Reshaping a minibinder for a MobA/VirD2-like nuclease domain

The starting design is a helical minibinder of 75 residues that rests against its target, a MobA/VirD2-like nuclease domain-containing protein from Lachnospiraceae. All structures and binding outcomes here are predicted by computation, not measured.

Target sequence: MKKGTLLVVRKPYQGDTVIQNTLNYAIGSLFADEEDILTSYIDNGDDSDQIIEEYYRLQAPYNMTDHRRMFHFILTTRTSKSMCTILEEGAYALQDYFSSIGYQAVMVLHSGSYNDALNYHYHVLLNPISVTGCRIQDKYQIYQDIVNYLNQYTHTLWDWKYRSDH

Starting design: SDEDEEFIRRYMEHALDGGDDEEDDERLKELKRRYRRALAAGDKELARELAQAYLEAAFMSGNPDPDFHDEYYSQ

In silico complex, binder last:
């Protein structure tokens, strides 16, 4: 059975520059495939500056001091380039999921050719504030809910773990 | 060089396996050292590959060095 993993980047992602830095790194990478960016609740998905502005605008009515401003996941299968279809199915399922629960997200496919061990993966950048003003309260629940959705709506078994856990 | 390419390959493989913060920190420092060495040697393509490996791996760790970002893009 093929297996996929949602790696959770274990950082608090607090502060004024988090939205700008995470989205710029994901979209502006030379490893990014600009034609393979998936979005949820993004009006101007072709322009990284507009995406960044949309994330800030969604959070602007709320006091985000000392609150998380981004969830960062890495969707991976540790497979060769030929297994990209598994990742694409997973990314489309995430797009459907985040749209169904009202959350803004950007998913960017990264790939590289300088290293045979470098697998395709998606960087997933989830706004913690929904389009209706709800904030994700239970991070462990959202990680598990994502995995449950992936396991129900894809042909691959998924789990989650912190990227830096042993 | 072949050693630098092997280092990039091994570290990127490690980074996707769910790395360790202490090992990541040391490997990120080594990528920066190799970048500077390649740049000093005039090997622009290797320097670019090392810098991009650093930026991706640092992004995966959630802790990129903004001083390195400015250093690379000032070239």
């Amino acid at each position: 059975m093929k297996k996929g993993t949602l790696l959770v980047v274990r950082k608090p992602y607090q502060g004024d520059t988090v939205i700008q830095n995470t989205l710029n790194y994901a979209i502006g990478s030379l490893f990014a495939d600009e034609e393979d960016i998936l979005t949820s609740y993004i009006d101007n998905g072709d322009d990284s500056d507009q995406i960044i502005e949309e994330y800030y605008r969604l959070q602007a009515p709320y006091n985000m001091t000392d609150h998380r401003r981004m969830f960062h996941f890495i969707l991976t299968t540790r497979t060769s380039k030929s297994m990209c279809t598994i990742l694409e199915e997973g990314a489309y399922a995430l797009q459907d999921y985040f749209s169904s629960i009202g959350y803004q997200a950007v998913m960017v496919l990264h790939s590289g050719s300088y290293n045979d061990a470098l697998n395709y993966h998606y960087h997933v950048l989830l706004n913690p504030i929904s389009v209706t003003g709800c904030r994700i309260q239970d991070k462990y629940q959202i990680y598990q809910d994502i995995v449950n959705y992936l396991n129900q709506y894809t042909h691959t078994l998924w789990d989650w773990k912190y990227r830096s856990d042993h | 060089s072949d050693e630098d390419e092997e280092f990039i390959r091994r570290y990127m493989e490690h980074a996707l396996d769910g790395g360790d913060d202490e090992e990541d920190d040391e490997r990120l420092k080594e990528l920066k050292r190799r970048y500077r060495r390649a740049l000093a040697a005039g090997d622009k393509e290797l320097a670019r590959e090392l810098a991009q490996a650093y930026l991706e791996a640092a992004f995966m760790s959630g802790n990129p060095d903004p001083d390195f970002h400015d250093e690379y893009y000032s070239q």

On binder helix 3, F59 nestles among target T22, Y25, A26, H72 and H123, while binder E56 hydrogen-bonds to target H110, H121 and H123. Binder Q52 lies against target L30 and F31, binder L55 against target Y25, and binder M60 against target I74. On binder helix 1, I8 and M12 meet target Y114. The following loop makes backbone hydrogen bonds to target K161 and R163, and binder D24 forms a salt bridge with that arginine.

1. Q: Do I to M at position 8 and M to Y at position 60 reduce how well the binder holds onto the target? A: Yes, the predicted hold is reduced. Binder I8 and M60 start against target Y114 and I74 respectively, but the mutant cannot be placed reliably. A rigid tyrosine ring may crowd a space that flexible methionine fits, though either replacement could be responsible.

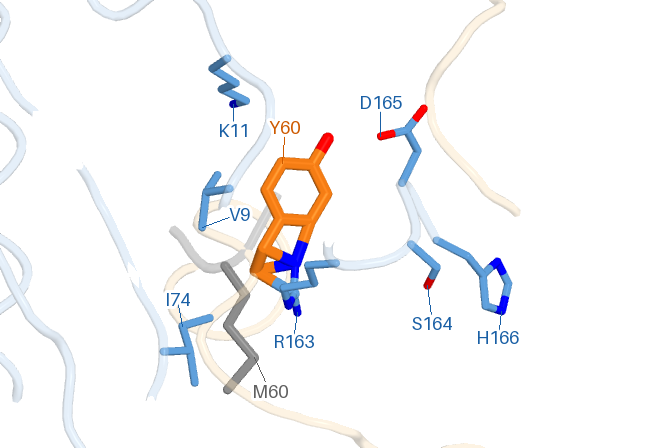
M to Y at position 60 near target V9, I74 and R163, with the old side chain gray, the new one orange and target residues blue. These views use one predicted model apiece and draw its polar contacts as dashes; some don't hold up in repeat predictions, and the text doesn't count them.

2. Q: Do D to Y at position 21 and N to R at position 63 leave binding intact? A: No, they impair predicted binding. Binder D21 only grazes target S164, as binder N63 does target K11, yet the mutant's position becomes uncertain. Arginine beside that lysine may bring repulsion between positive charges.

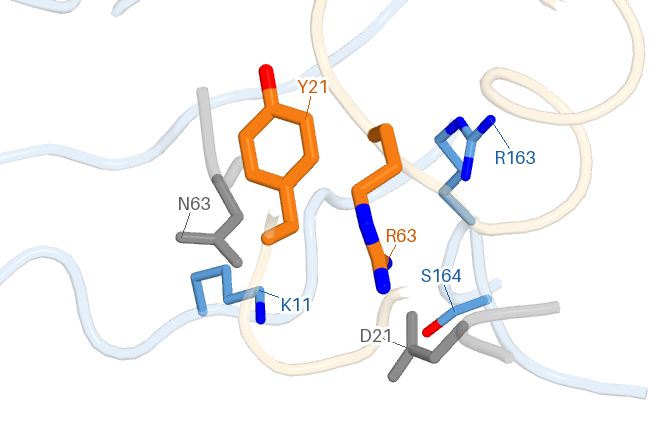
D to Y at position 21 and N to R at position 63, overlaid on the earlier pose near target K11, R163 and S164.

3. Q: Would the mutant with R to E at position 9 and H to R at position 69 outcompete the running best? A: Yes, it is predicted to win by far, and both replacements are kept. Binder R9 skims target D116 and A117, whereas E9 settles against target N115. Position 69, previously without a lasting contact, now brushes target N24. Binder G19 gains a backbone hydrogen bond with target D165, and binder E49 and F59 reach target Y114 and L125 respectively. Removing a positive charge may suit this lysine- and arginine-bearing site, but the replacements share the credit.

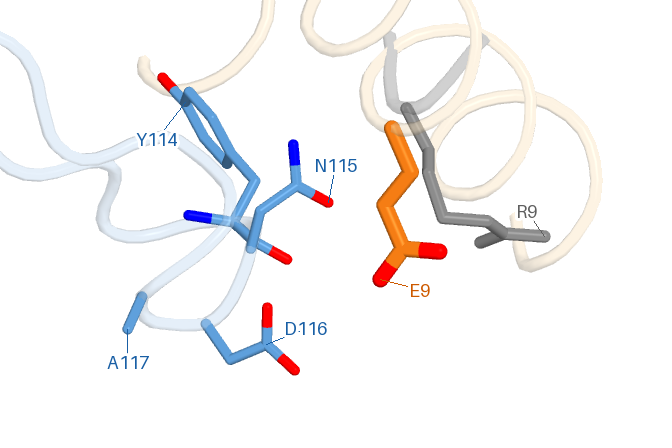
R to E at position 9 near target Y114, N115, D116 and A117.

4. Q: May I ask whether A to K at position 15 and G to S at position 62 loosen the hold? A: Yes, the predicted hold is far weaker, with no dependable placement. In the running best, the backbones of binder A15 and G62 hydrogen-bond to target R163 and K11 respectively. Lysine may repel the arginine, and serine may resist a turn that glycine allows.

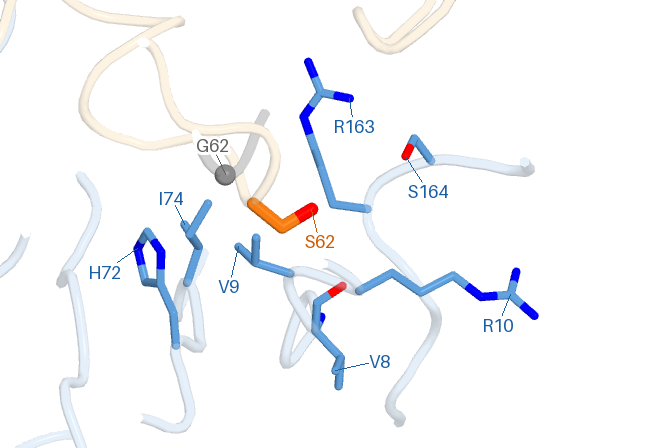
G to S at position 62, overlaid on the earlier pose near target V9, H72 and I74.

5. Q: Do E to V at position 13 and P to V at position 66 leave binding intact? A: No, modelled binding is badly impaired, and no clear pose emerges. Binder E13 lightly touches target L118, and binder P66 rests on target N21. Valine is a relatively poor helix former and might unsettle either helix.

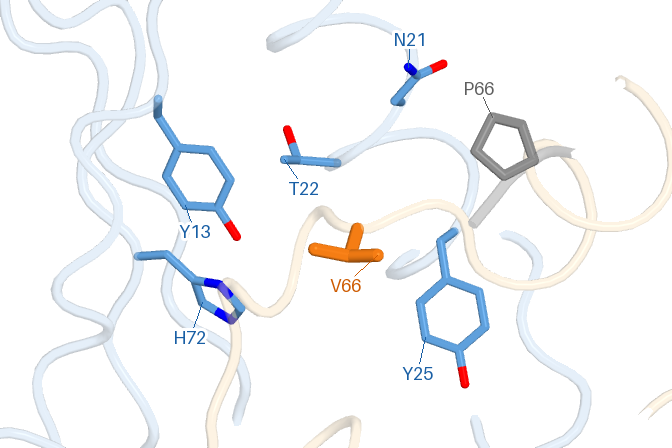
P to V at position 66, overlaid on the earlier pose near target N21, T22 and Y25.

6. Q: Would Y to Q at position 11 and G to V at position 62 let the mutant outcompete the running best? A: No, it is expected to lose heavily, and its placement is unresolved. Branched valine could distort the loop where binder G62 bonds to target K11. Binder Y11 has no consistent target partner but may support the binder's own fold.

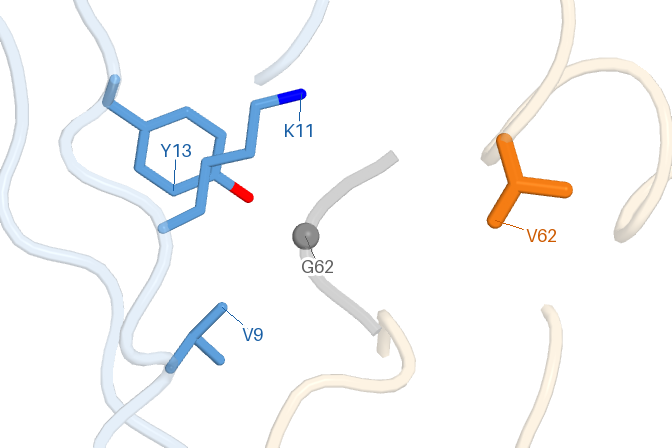
G to V at position 62, overlaid on the earlier pose near target V9, K11 and Y13.

7. Q: Do D to E at position 20 and F to E at position 59 reduce the hold? A: Yes, the predicted hold falls sharply, leaving no trustworthy pose. Binder D20 hardly reaches target D165, but binder F59 fills a pocket lined by target residues including Y25, A26 and L125. Burying a charge in place of that nonpolar ring is the likelier cost.

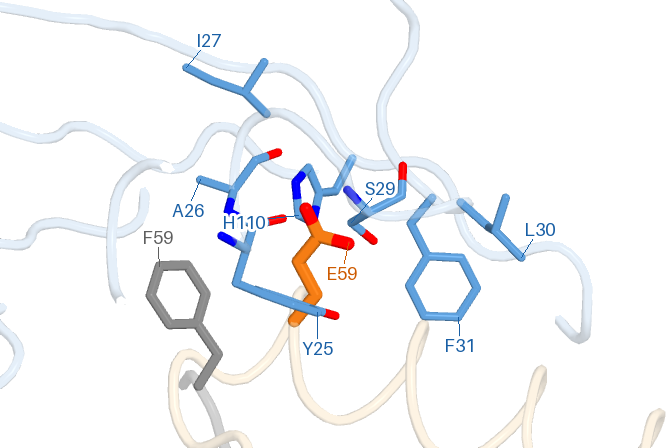
F to E at position 59, overlaid on the earlier pose near target Y25, A26 and F31.

8. Q: Do Q to E at position 52 and M to I at position 60 leave binding intact? A: Yes, and they improve predicted binding, so both carry forward. Binder E52 keeps glutamine's contacts with target L30 and F31 and adds target Y114. Binder I60 stays on target I74 but leaves target H121, and binder P64 leaves target N21. Compact, nonpolar isoleucine may fit more easily than the earlier tyrosine, although neither is tested alone.

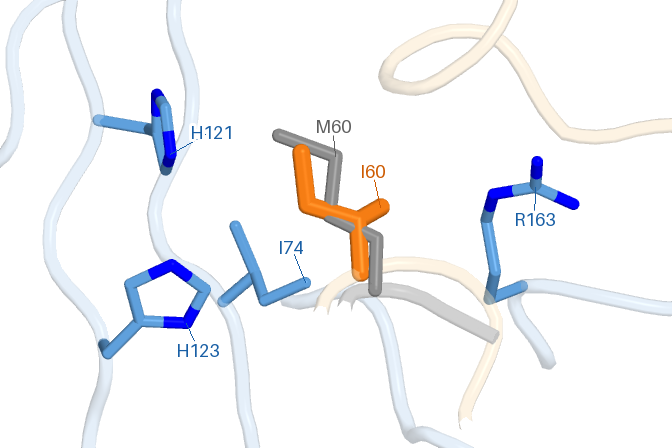
M to I at position 60 near target I74, H121, H123 and R163.

9. Q: Would the mutant with E to D at position 49 and E to K at position 56 outcompete the running best? A: No, it is predicted to lose by a wide margin and finds no definite seat. Binder E49 leans on target Y114, while binder E56 hydrogen-bonds to target Y25, H110, H121 and H123. Lysine's charged amine cannot accept hydrogen bonds, so it probably breaks that network.

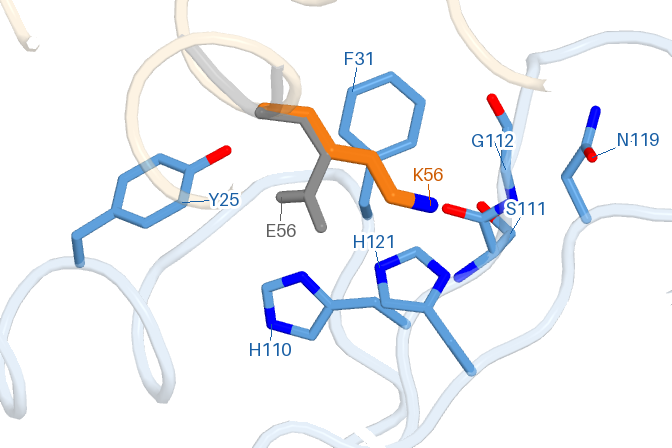
E to K at position 56, overlaid on the earlier pose near target Y25, H110 and H121.

10. Q: Might G to L at position 19 and F to V at position 59 weaken the hold? A: Yes, the computed hold is greatly reduced, and the docking is uncertain. Binder G19 pairs backbone to backbone with target R163, an arrangement leucine could strain. Valine is nonpolar but probably too small to replace the ring between target Y25, H72 and H123.

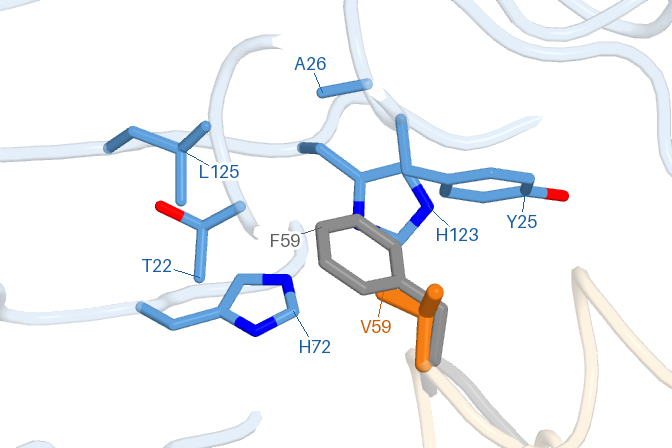
F to V at position 59, overlaid on the earlier pose near target Y25, H72 and H123.

11. Q: Does binding stay intact with D to A at position 17 and S to K at position 61? A: No, predicted binding suffers severely, with no reliable arrangement. Binder D17 bonds to target K161 through its backbone, and binder S61 skirts target V9, K11 and R163. Losing an acid and adding a base near these positive side chains plausibly works against binding.

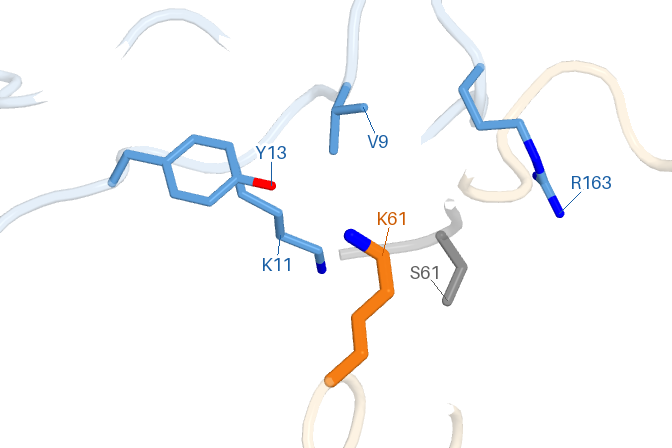
S to K at position 61, overlaid on the earlier pose near target V9, K11 and R163.

12. Q: Would L to R at position 16 and D to N at position 17 beat the running best? A: No, the mutant is predicted to fall far behind. Binder R16 retains leucine's contacts with target N119 and H121 and adds hydrogen bonds to target N119 and the L118 backbone. Binder N17 keeps the backbone bond to target K161. The contacts do not explain the loss, which may reflect partly burying arginine or making the loop more positive.

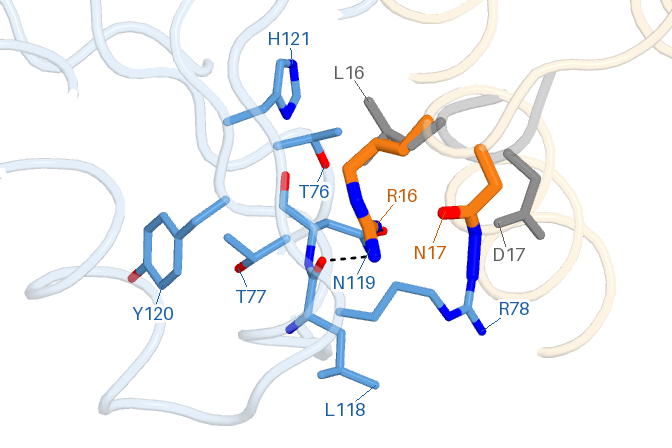
L to R at position 16 and D to N at position 17 near target R78, L118, N119 and H121.

13. Q: Do E to T at position 56 and G to D at position 62 lessen the hold? A: Yes, the predicted hold is much weaker, and no settled pose appears. Threonine is probably too short to reach the target histidines that binder E56 engages. Binder G62 by now only skims target V9, K11 and Y13, but its flexibility may still matter.

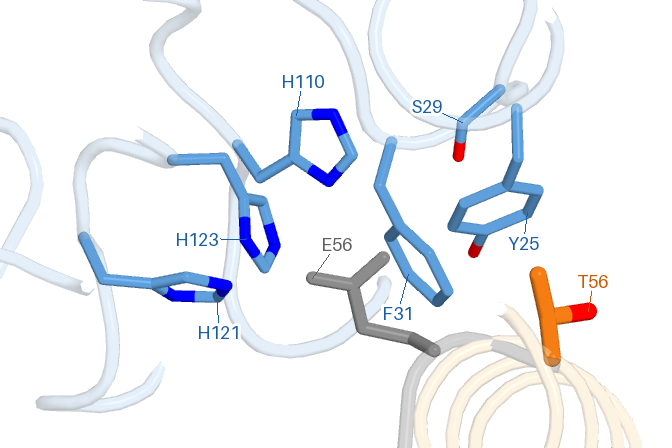
E to T at position 56, overlaid on the earlier pose near target H110, H121 and H123.

14. Q: Do D to G at position 21 and L to T at position 55 preserve binding? A: No, modelled binding drops steeply, and the mutant cannot be positioned with confidence. In the running best, binder D21 hydrogen-bonds to target S164 and H166, and binder L55 lies against target Y25. Glycine lacks a bonding side chain and threonine offers less nonpolar surface, so both may contribute.

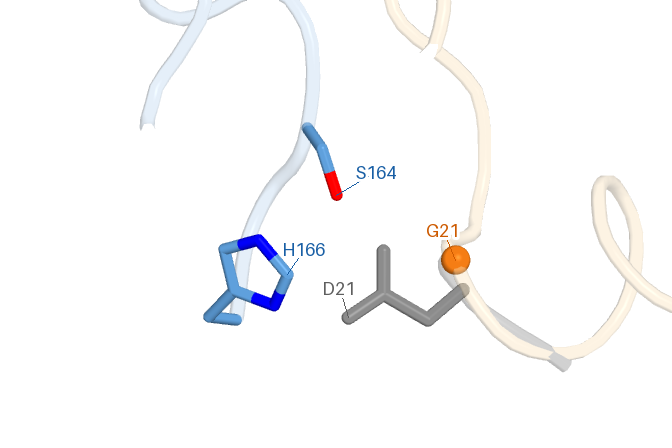
D to G at position 21, overlaid on the earlier pose near target S164 and H166.

15. Q: Would the mutant with E to Y at position 5 and D to E at position 67 outcompete the running best? A: Yes, it is predicted to, and it becomes the running best. Neither position steadily touches the target before or after. Elsewhere, binder L16 gains contact with target L7, and binder A53 meets target Y114 and makes a backbone hydrogen bond to it. The benefit seems indirect, perhaps a shift in how the helices sit.

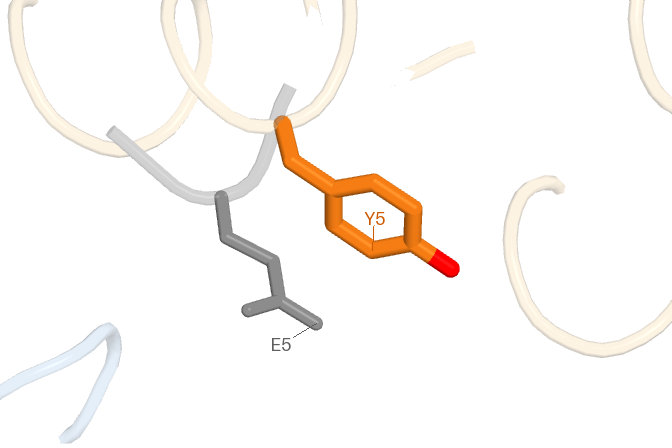
E to Y at position 5, with no target residue near enough to draw.

16. Q: May I ask whether D to P at position 20 and P to V at position 66 reduce the hold? A: Yes, the expected hold is far poorer, with no convincing pose. Binder D20 has no regular partner, but proline could constrain its loop. Binder P66 rests on target N21, and its replacement again accompanies a large loss, which suggests without proving that it matters.

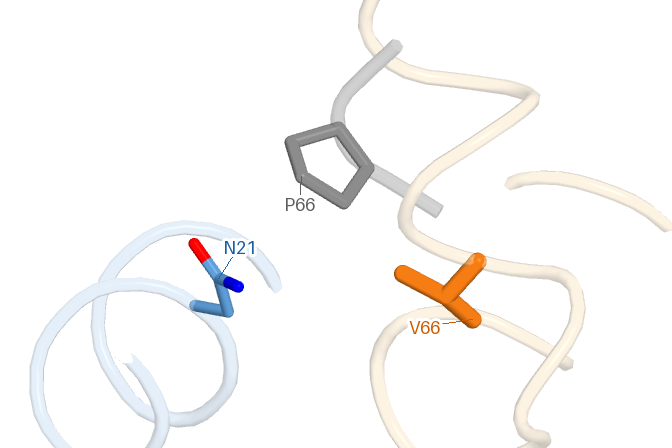
P to V at position 66, overlaid on the earlier pose near target N21.

17. Q: Do H to F at position 14 and E to Y at position 49 leave binding intact? A: No, they impair predicted binding. Position 14 still has no steady contact, while binder Y49 presses against target Y114, which glutamate by now only grazes. Binder L16 reaches target I74, and binder D17 and D21 gain salt bridges to target R78 and K11 respectively. However, binder D17, G19 and D21 lose their respective hydrogen bonds to target K161, R163 and S164, possibly a poor trade.

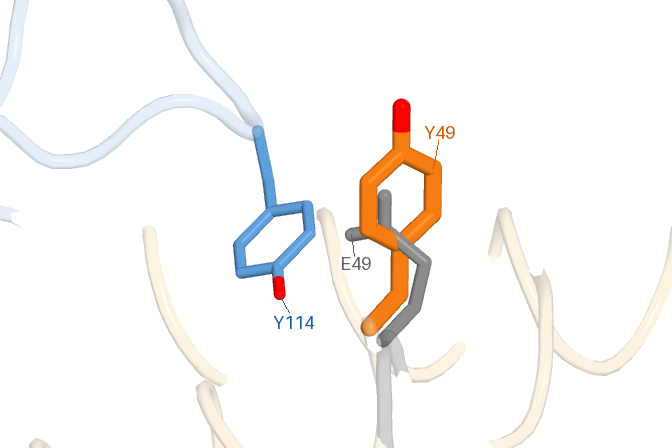
E to Y at position 49 near target Y114.

18. Q: Would the mutant with E to Y at position 49 and Y to K at position 73 outcompete the running best? A: Plausibly not; they are predicted to be about evenly matched, and the running best stays. Binder Y49 again meets target Y114, where binder Y5 takes over from I8, and position 73 remains without a partner. Binder L16 and D21 again gain target I74 and K11, and the backbone bonds to target K161 and R163 again disappear. Neither losing those bonds nor adding Y49 therefore seems enough to explain the previous loss, which casts suspicion on binder F14.

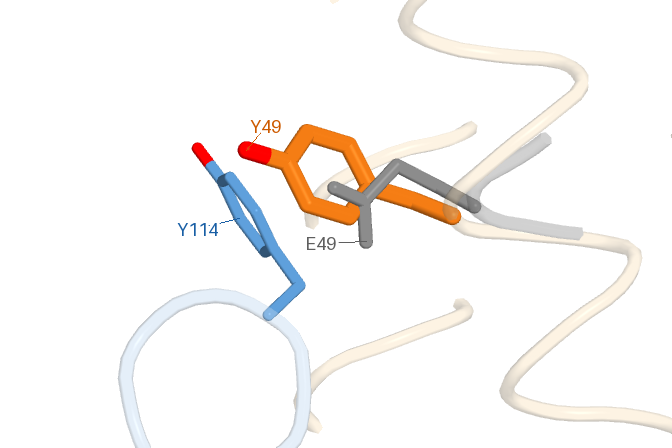
E to Y at position 49 beside target Y114.

The best design overall is mutant 15, predicted to bind far better than the start, with a confidently modelled interface. It carries E to Y at position 5, R to E at position 9, Q to E at position 52, M to I at position 60, D to E at position 67 and H to R at position 69.

Final design: SDEDYEFIERYMEHALDGGDDEEDDERLKELKRRYRRALAAGDKELARELAEAYLEAAFISGNPDPEFRDEYYSQ

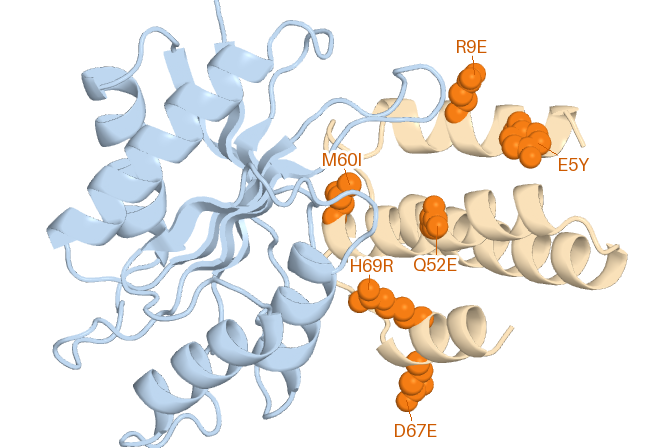
The whole final complex, with the target pale blue, the binder pale orange and side chains that differ from the start as orange spheres.

Because the replacements come in pairs, preferences at single positions are inferences. On binder helix 3, the predictions favor glutamate at 56 to bond with target Y25, H110, H121 and H123, and a large nonpolar ring at 59 to fill the neighbouring pocket. Around these, they favor leucine at 55 against target Y25, an aliphatic side chain at 60 against target I74, and glutamate at 52 beside target L30.

Further out, the favored design sets nonpolar binder I8, M12 and A53 against target Y114, and binder L16 among target L7, L118 and H121. Acidic binder E9, D21 and D24 engage target N115, S164 and R163 respectively, while the binder backbone at 15, 17 and 19 bonds to target K161 and R163. Binder P66 rests on target N21, and binder R69 bonds to the backbone of target G28.

The predictions favor keeping glycine at binder positions 19 and 62 and proline at 66. They argue against positive charge at 15, 16, 56, 61 or 63, a short side chain at 56, a small or charged one at 59, and a bulky ring at 60.